# Reshaping a nanobody against a Novosphingobium nuclease domain protein

The surface covered by this nanobody combined exposed β-strands, a neighbouring loop and short helical stretches, with aromatic side chains lying among acidic ones. It belongs to the predicted pPIWI-associating nuclease group 2 domain-containing protein of Novosphingobium sp. AAP83, and the sequence used may be just one domain.

Target: MFTAVSNLTLDDYPVLNAWDDLDALSSRTIFEGIEAIPGGIVFDEDGHFEVAATIYVTLNYGGSRDEVSMSDSYPAMIYGKVDDLLNVDISECSFDTHSFYSDE

Starting nanobody: QVQLQESGGGLVQAGGSLRLSCAASGSISSSMVAGWYRQAPGKQRELVAVIPRKQGQSADSVKGRFTISRDNAKNTVYLQMDSLRPEDTAVYYCNAITRKYKREEYWGQGTQVTVSS

All structures and binding outcomes here came from computation, and none was measured. Numbering runs sequentially along each chain, without an antibody scheme, and every mutation is in the binder.

At the start, the binder's CDR2 lay across target Tyr61, Val68, Met70 and Phe100 and reached Asp72. Its CDR1 and CDR3 met target Tyr101, CDR3 also touched Ser26 and Ser27, and the framework rested against the loop around Asp66. This design was the first lead.

## Step 1: R53G and G56S

R53G with G56S was predicted to diminish binding. Binder Arg53 had formed a salt bridge with target Asp72, hydrogen-bonded to the Ser99 backbone and leaned on Phe100, while binder Gly56 only grazed target Met70. The variant had no reliable pose. Removing the arginine side chain is the likelier cause, though the mutations were not separated.

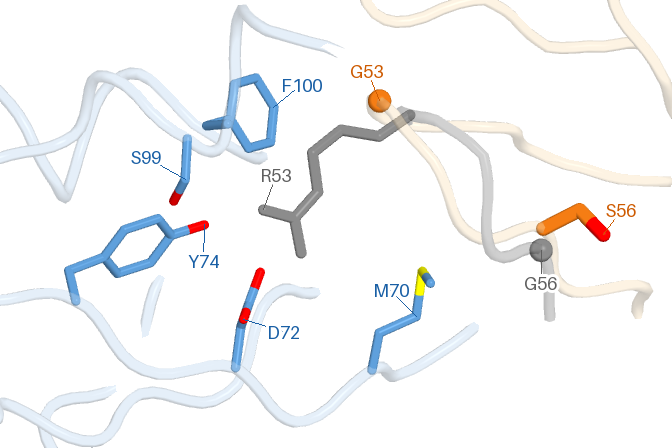
R53G and G56S near target Met70, Asp72, Ser99 and Phe100, with old side chains in gray, new ones in orange and target residues in blue. Dashes in these pictures mark polar contacts in a single prediction; some don't hold up in repeat predictions, and the text doesn't count them.

## Step 2: P52A and K100L

The pair P52A and K100L scored below the current lead. Binder Pro52 had nestled among target Tyr61, Met70 and Phe100, and binder Lys100 had lain against target Tyr101. Both replacements were nonpolar, but without a trustworthy pose the contacts could not explain the drop.

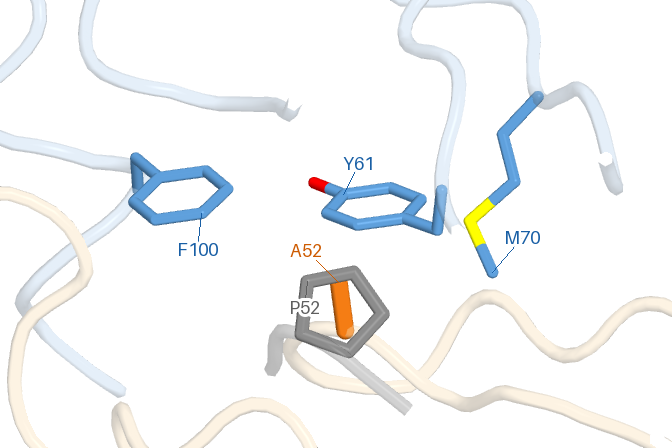
P52A beside target Tyr61, Met70 and Phe100.

## Step 3: P52W, R53W, A59L and K100W

With P52W, R53W, A59L and K100W, the modelled interface deteriorated sharply. No dependable placement emerged. Tryptophans at neighbouring CDR2 positions may have crowded the space by target Phe100, and they removed the charge that had paired with target Asp72.

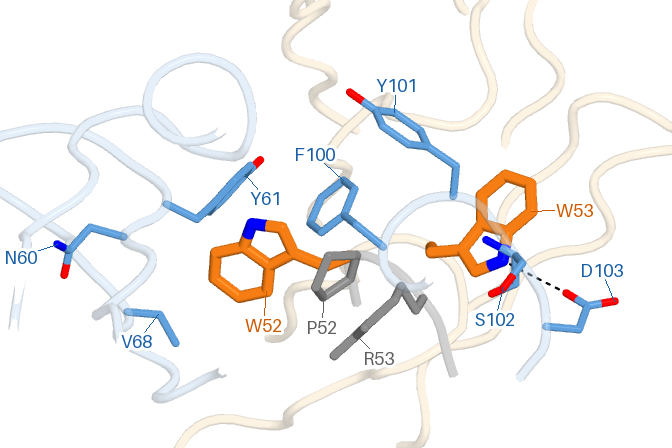
P52W and R53W with target Tyr61, Phe100, Tyr101 and Asp103.

## Step 4: P52V, R53F, R99L and K100A

Combining P52V, R53F, R99L and K100A was predicted to diminish binding greatly. The pose was again uncertain. The new side chains could supply neither binder Arg53's salt bridge nor binder Arg99's hydrogen bond to target Ser27, and stripping positive charge probably suited this acidic target poorly.

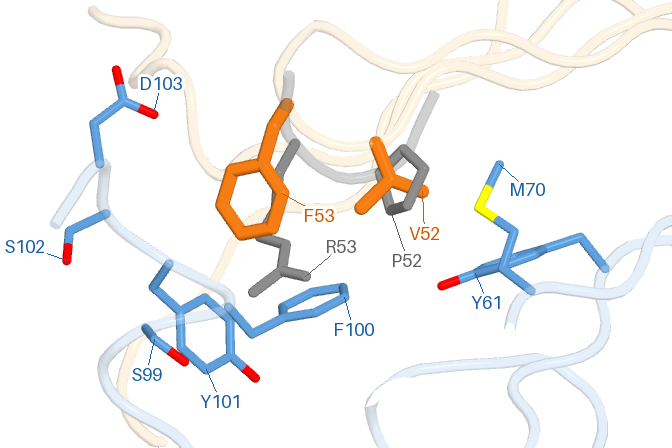
R53F and P52V with target Tyr61, Met70, Phe100 and Asp103.

## Step 5: S31P and V50A

S31P and V50A together scored far below the current lead. Binder Ser31 had touched target Tyr101, and binder Val50 had covered target Tyr61 and Val68. Proline might have distorted CDR1, or alanine left a hydrophobic gap, but the model was too uncertain to say.

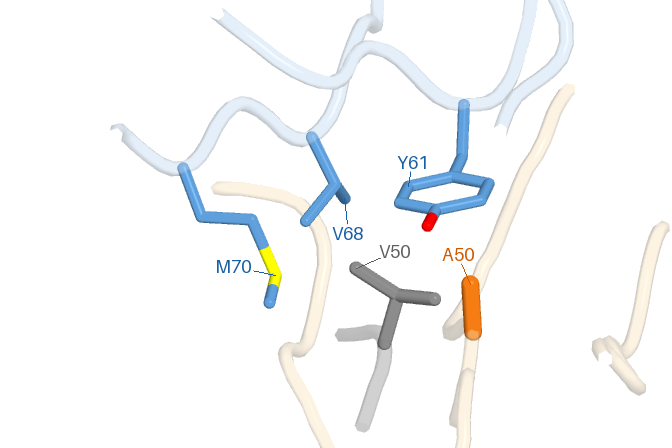
V50A facing target Tyr61, Val68 and Met70.

## Step 6: P52N and K100R

On introducing P52N and K100R, the modelled interface improved greatly, and this became the current lead. Binder Asn52 kept only the contact with target Phe100, and binder Arg100 had no steady partner. Meanwhile binder Arg53 left target Asp72 and Ser99 to lie along Tyr101 and Ser102 and form a salt bridge with Asp103. Since the mutated residues themselves lost contacts, the benefit may have been indirect, perhaps from CDR2 relaxing without its proline.

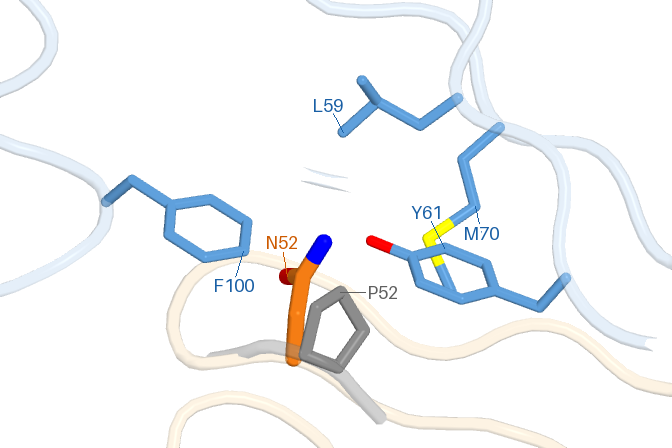
P52N among target Leu59, Tyr61, Met70 and Phe100.

## Step 7: N52R and S58A

N52R plus S58A was predicted to diminish binding substantially. Binder Arg52 gained a salt bridge with target Asp72, but its neighbour Arg53 turned back to the target's Ser99 backbone, abandoning Tyr101, Ser102 and Asp103. Binder position 58 skimmed target Val68 either way. The new ion pair apparently did not repay that rearrangement.

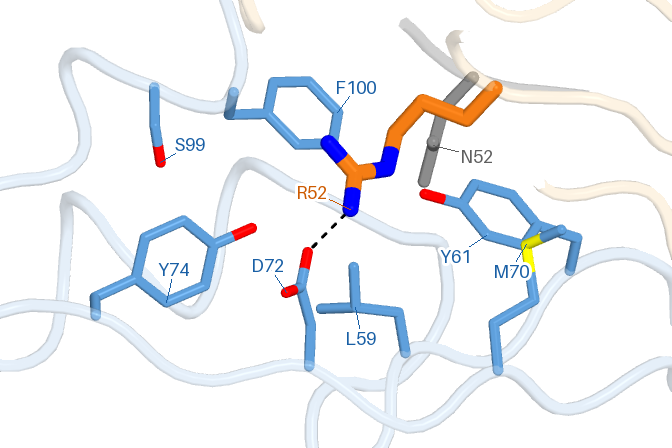
N52R with target Tyr61, Asp72, Ser99 and Phe100.

## Step 8: R53H and R99P

The variant carrying R53H and R99P scored above the current lead and replaced it. Binder His53 held target Asp103 by a hydrogen bond in place of the salt bridge. Binder Arg99 had by now only brushed target Ala24 and Tyr101, whereas Pro99 fitted against Leu25, Ser26 and Tyr61, with a backbone hydrogen bond to Ser27. Binder Arg100 also reached target Asp23 and Ala24, and binder Lys54 met target Phe100. A better seated CDR3 is a plausible explanation, although neither mutation was tried alone.

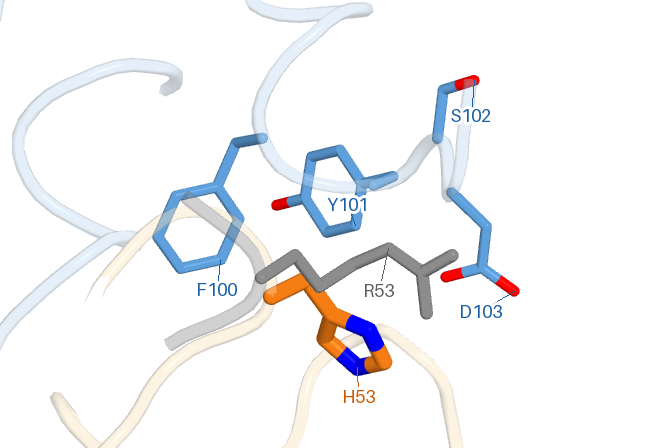
R53H beside target Phe100, Tyr101, Ser102 and Asp103.

## Step 9: S30M, N52A, Q57H and R100Q

Under S30M, N52A, Q57H and R100Q, the modelled interface deteriorated badly. In the current lead, binder Asn52 hydrogen-bonded to target Tyr61, binder Gln57 lay over target Val68 and Met70, and binder Arg100 paired with target Asp23. These mutations disturbed all those sites at once, and no credible pose remained to apportion blame.

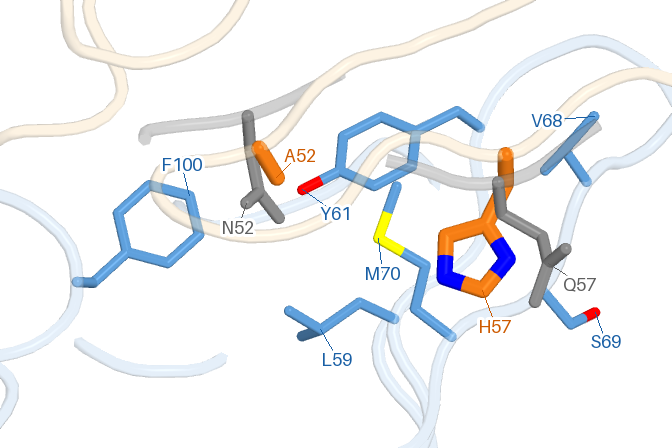
N52A and Q57H with target Tyr61, Val68, Met70 and Phe100.

## Step 10: S30L and A59V

S30L with A59V scored far below the current lead. Both original residues had been marginal to the interface, yet the whole pose shifted. Binder Leu47 lost target Tyr61 and its backbone hydrogen bond to Asp66, binder His53 lost target Asp103, and binder Glu46 sat close to the like-charged target Asp66. Extra bulk at the edges may have levered the nanobody out of position.

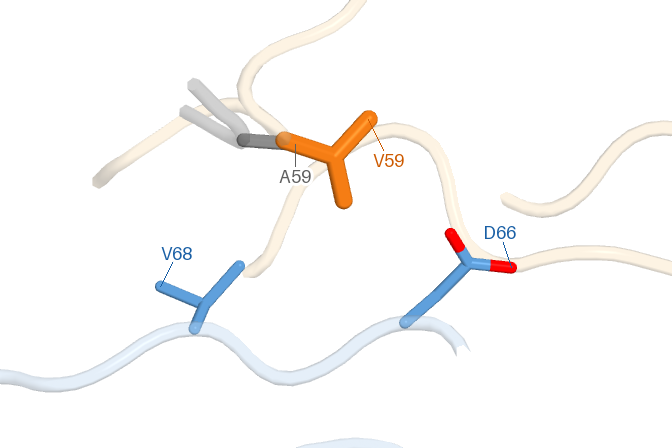
A59V next to target Asp66 and Val68.

## Step 11: Q55F and R100L

Q55F and R100L were predicted to diminish binding severely. Binder Phe55 still touched target Met70 but could not reproduce the glutamine's hydrogen bond to the Ser71 backbone, and it put a nonpolar ring against Asp72. Binder Leu100 exchanged the salt bridge to target Asp23 for packing on Tyr101. Binder Asn52's hydrogen bond to target Tyr61 also disappeared, so greasier contacts seemed a poor trade for polar ones.

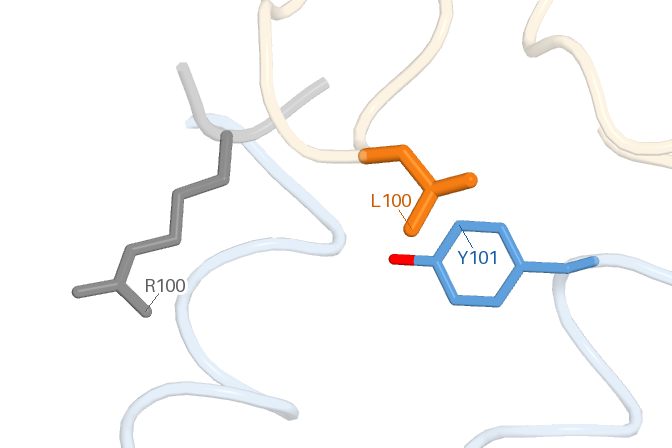
R100L near target Tyr101, with the old binder laid onto the new pose.

## Step 12: V50Y and P99V

The modelled interface deteriorated with V50Y and P99V. Binder Tyr50 covered the same target residues as valine, Tyr61 and Val68, while binder Leu47 lost Tyr61. Binder Val99 kept target Leu25 and gained Phe100 but let go of Ser26, Ser27 and Tyr61, and binder Arg100 left target Asp23. Proline may have been holding CDR3 in a useful shape.

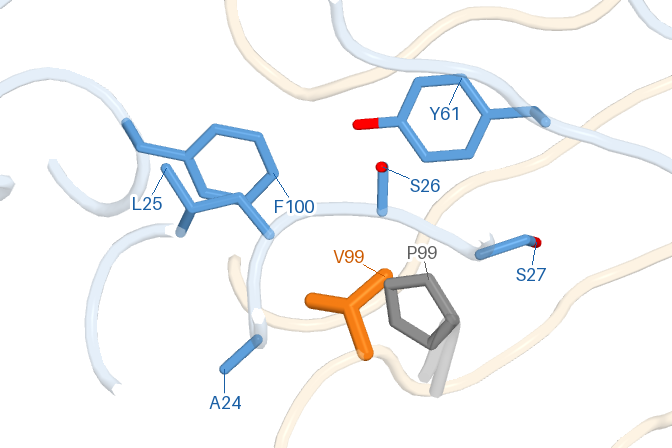
P99V with target Leu25, Ser26, Ser27, Tyr61 and Phe100.

## Step 13: H53P, K54R, T98D and R100L

H53P, K54R, T98D and R100L together scored about level with the current lead, which was retained. Binder Arg54 preserved the lysine's contacts with target Asp72, Ser99 and Phe100 and added Tyr74 and the Ser73 backbone. Against that, binder Pro53 lost the hydrogen bond to target Asp103, binder Leu100 lost the salt bridge to target Asp23, and binder Asp98 found no partner. Gains and losses may have cancelled. The tie also suggested that R100L alone did not explain step 11.

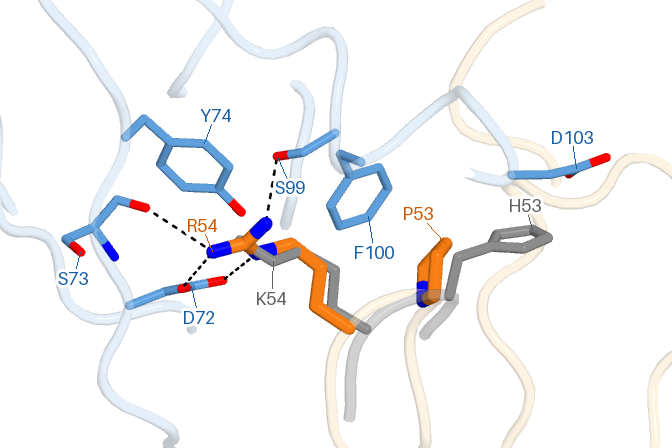
K54R and H53P with target Asp72, Ser73, Tyr74, Phe100 and Asp103.

## Step 14: S30V, N52Y, H53L and K54L

The set S30V, N52Y, H53L and K54L scored far below the current lead. It yielded no convincing pose. Leucines could replace neither binder His53's hydrogen bond to target Asp103 nor binder Lys54's bonds to target Asp72 and Ser99, so the acidic rim around Phe100 was probably left unsatisfied.

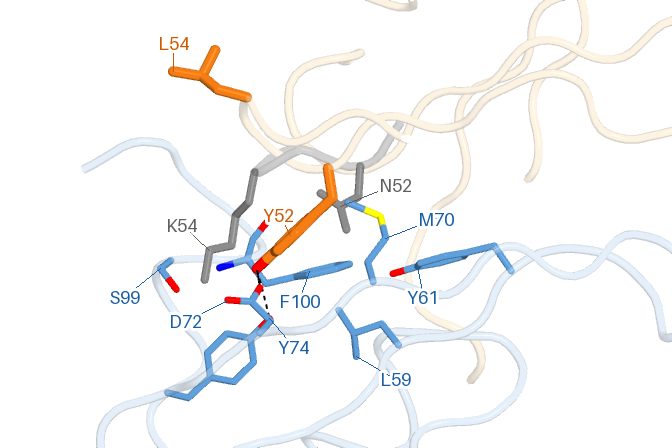
N52Y and K54L with target Tyr61, Asp72, Ser99 and Phe100.

## Step 15: S31G, K54R, I97W and T98D

S31G, K54R, I97W and T98D were predicted to boost binding, and all were carried into the new lead. Binder Arg54 again added target Tyr74 while keeping the Asp72 salt bridge. Binder Ile97 had made no steady contact, but the larger Trp97 reached target Ser26 and Tyr61, taking over from binder Pro99, which now met target Phe100. Binder Gly31 and Asp98 only grazed target Tyr101, while binder Ser30 gained a hydrogen bond to its backbone. Wider coverage of the aromatic rings plausibly outweighed binder Arg100's lost salt bridge to target Asp23, though no single mutation could be credited.

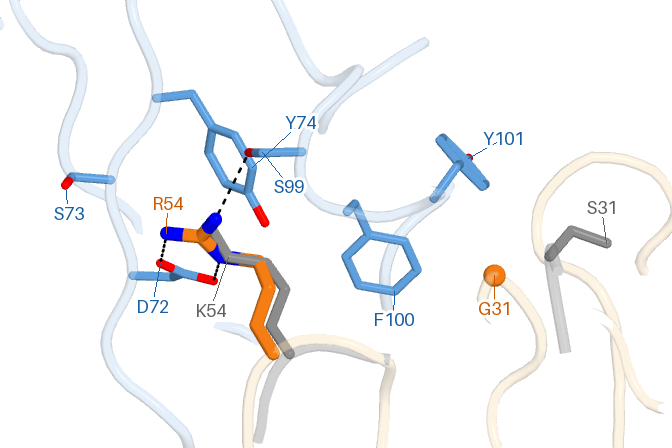
K54R and S31G with target Asp72, Tyr74, Phe100 and Tyr101.

## Step 16: M32F, N52A, Q57N and W97M

With M32F, N52A, Q57N and W97M in place, the modelled interface deteriorated. Binder Met97 failed to hold target Ser26 and Tyr61, and binder position 32 stayed disengaged. Binder Ala52 traded the hydrogen bond to target Tyr61 for packing on Tyr61 and Met70, and binder Asn57 gained a hydrogen bond to the target's Ser69 backbone. Binder His53 slipped off target Tyr101 and Ser102. Either the CDR2 or the CDR3 losses could have been responsible.

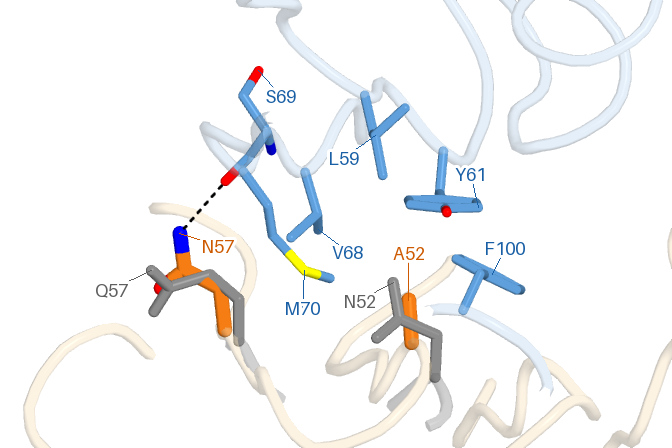
N52A and Q57N with target Tyr61, Ser69, Met70 and Phe100.

## Step 17: Q55I and P99F

Q55I paired with P99F scored far below the current lead. Binder Ile55, like phenylalanine earlier, lost the hydrogen bond to the target's Ser71 backbone and sat against Asp72. Binder Phe99 touched target Ser26 and Tyr61 but gave up the proline's fit among Ala24, Leu25, Phe100 and Tyr101. Binder Arg54 also lost target Tyr74, consistent with a disturbance spreading beyond the mutated sites.

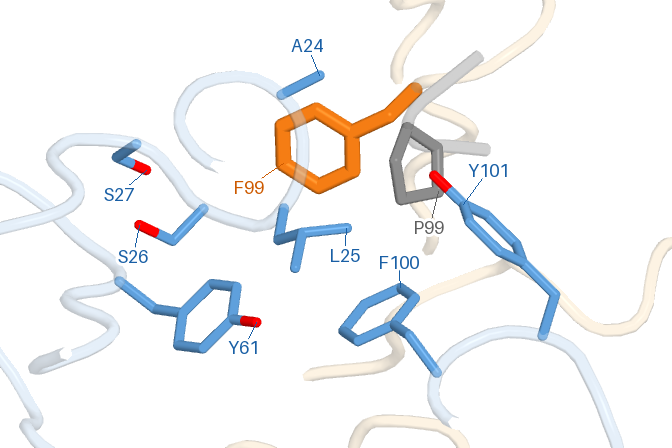
P99F with target Ala24, Leu25, Ser26, Tyr61, Phe100 and Tyr101.

## Step 18: N52A and Q57N

N52A and Q57N on their own were predicted to diminish binding. Both residues made the same contacts as in step 16, while binder His53 lost target Tyr101 and its hydrogen bond to Asp103, and binder Arg54 packed less against target Asp72. This pair thus sufficed for a drop even with binder Trp97 present, perhaps because Asn52's hydrogen bond to target Tyr61 had been positioning CDR2.

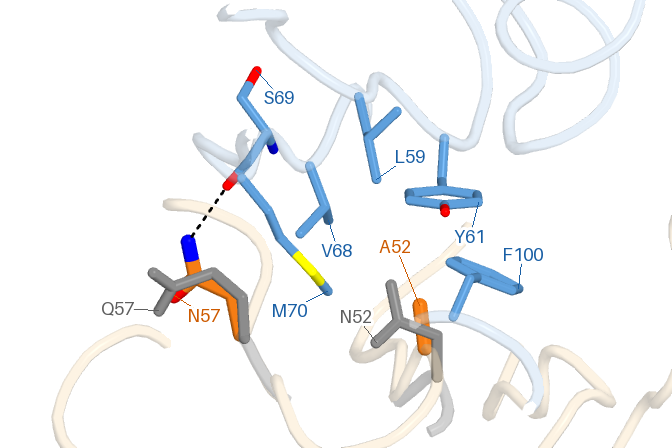
N52A and Q57N with target Tyr61, Val68, Ser69 and Met70.

## The resulting design

The best design was the lead from step 15, which scored far above the start and had a confidently predicted interface. It carried S31G, P52N, R53H, K54R, I97W, T98D, R99P and K100R.

Final nanobody: QVQLQESGGGLVQAGGSLRLSCAASGSISSGMVAGWYRQAPGKQRELVAVINHRQGQSADSVKGRFTISRDNAKNTVYLQMDSLRPEDTAVYYCNAWDPRYKREEYWGQGTQVTVSS

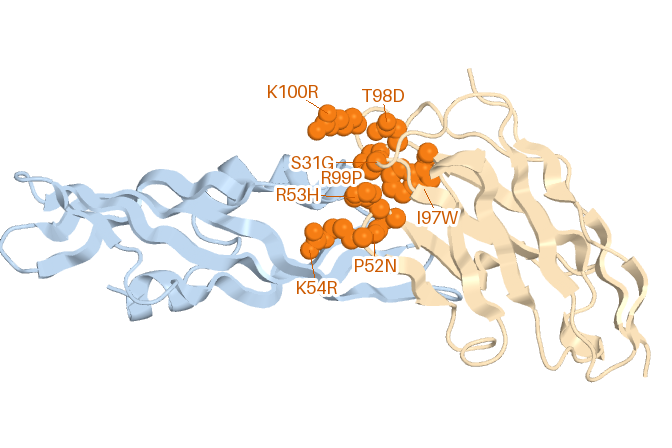
The whole final complex, with the target in pale blue, the binder in pale orange and side chains that differ from the start as orange spheres.

## What this target wants from a binder

The predictions favored covering the target's hydrophobic centre of Tyr61, Val68, Met70 and Phe100 while satisfying its polar rim. Binder Val33, Leu47 and Val50 supplied modestly sized nonpolar cover, with the Leu47 backbone bonded to target Asp66.

In CDR2 they favored polar side chains: a compact Asn52 bonded to target Tyr61, His53 reaching target Asp103, a long, positive Arg54 at target Asp72 and Tyr74, Gln55 bonded to the target's Ser71 backbone, and Gln57 over target Val68 and Met70. In CDR3 they favored a broad Trp97 against target Ser26 and Tyr61, and a compact, rigid Pro99 between target Leu25 and Phe100.

They disfavored variants that made binder positions 52 to 55 broadly hydrophobic, put a large residue at 52, enlarged 30 or 59, or replaced Val50 or Pro99. Because mutations always came in groups, these single-position preferences remain inferences, and a new salt bridge or hydrogen bond did not guarantee better predicted binding when neighbouring contacts gave way.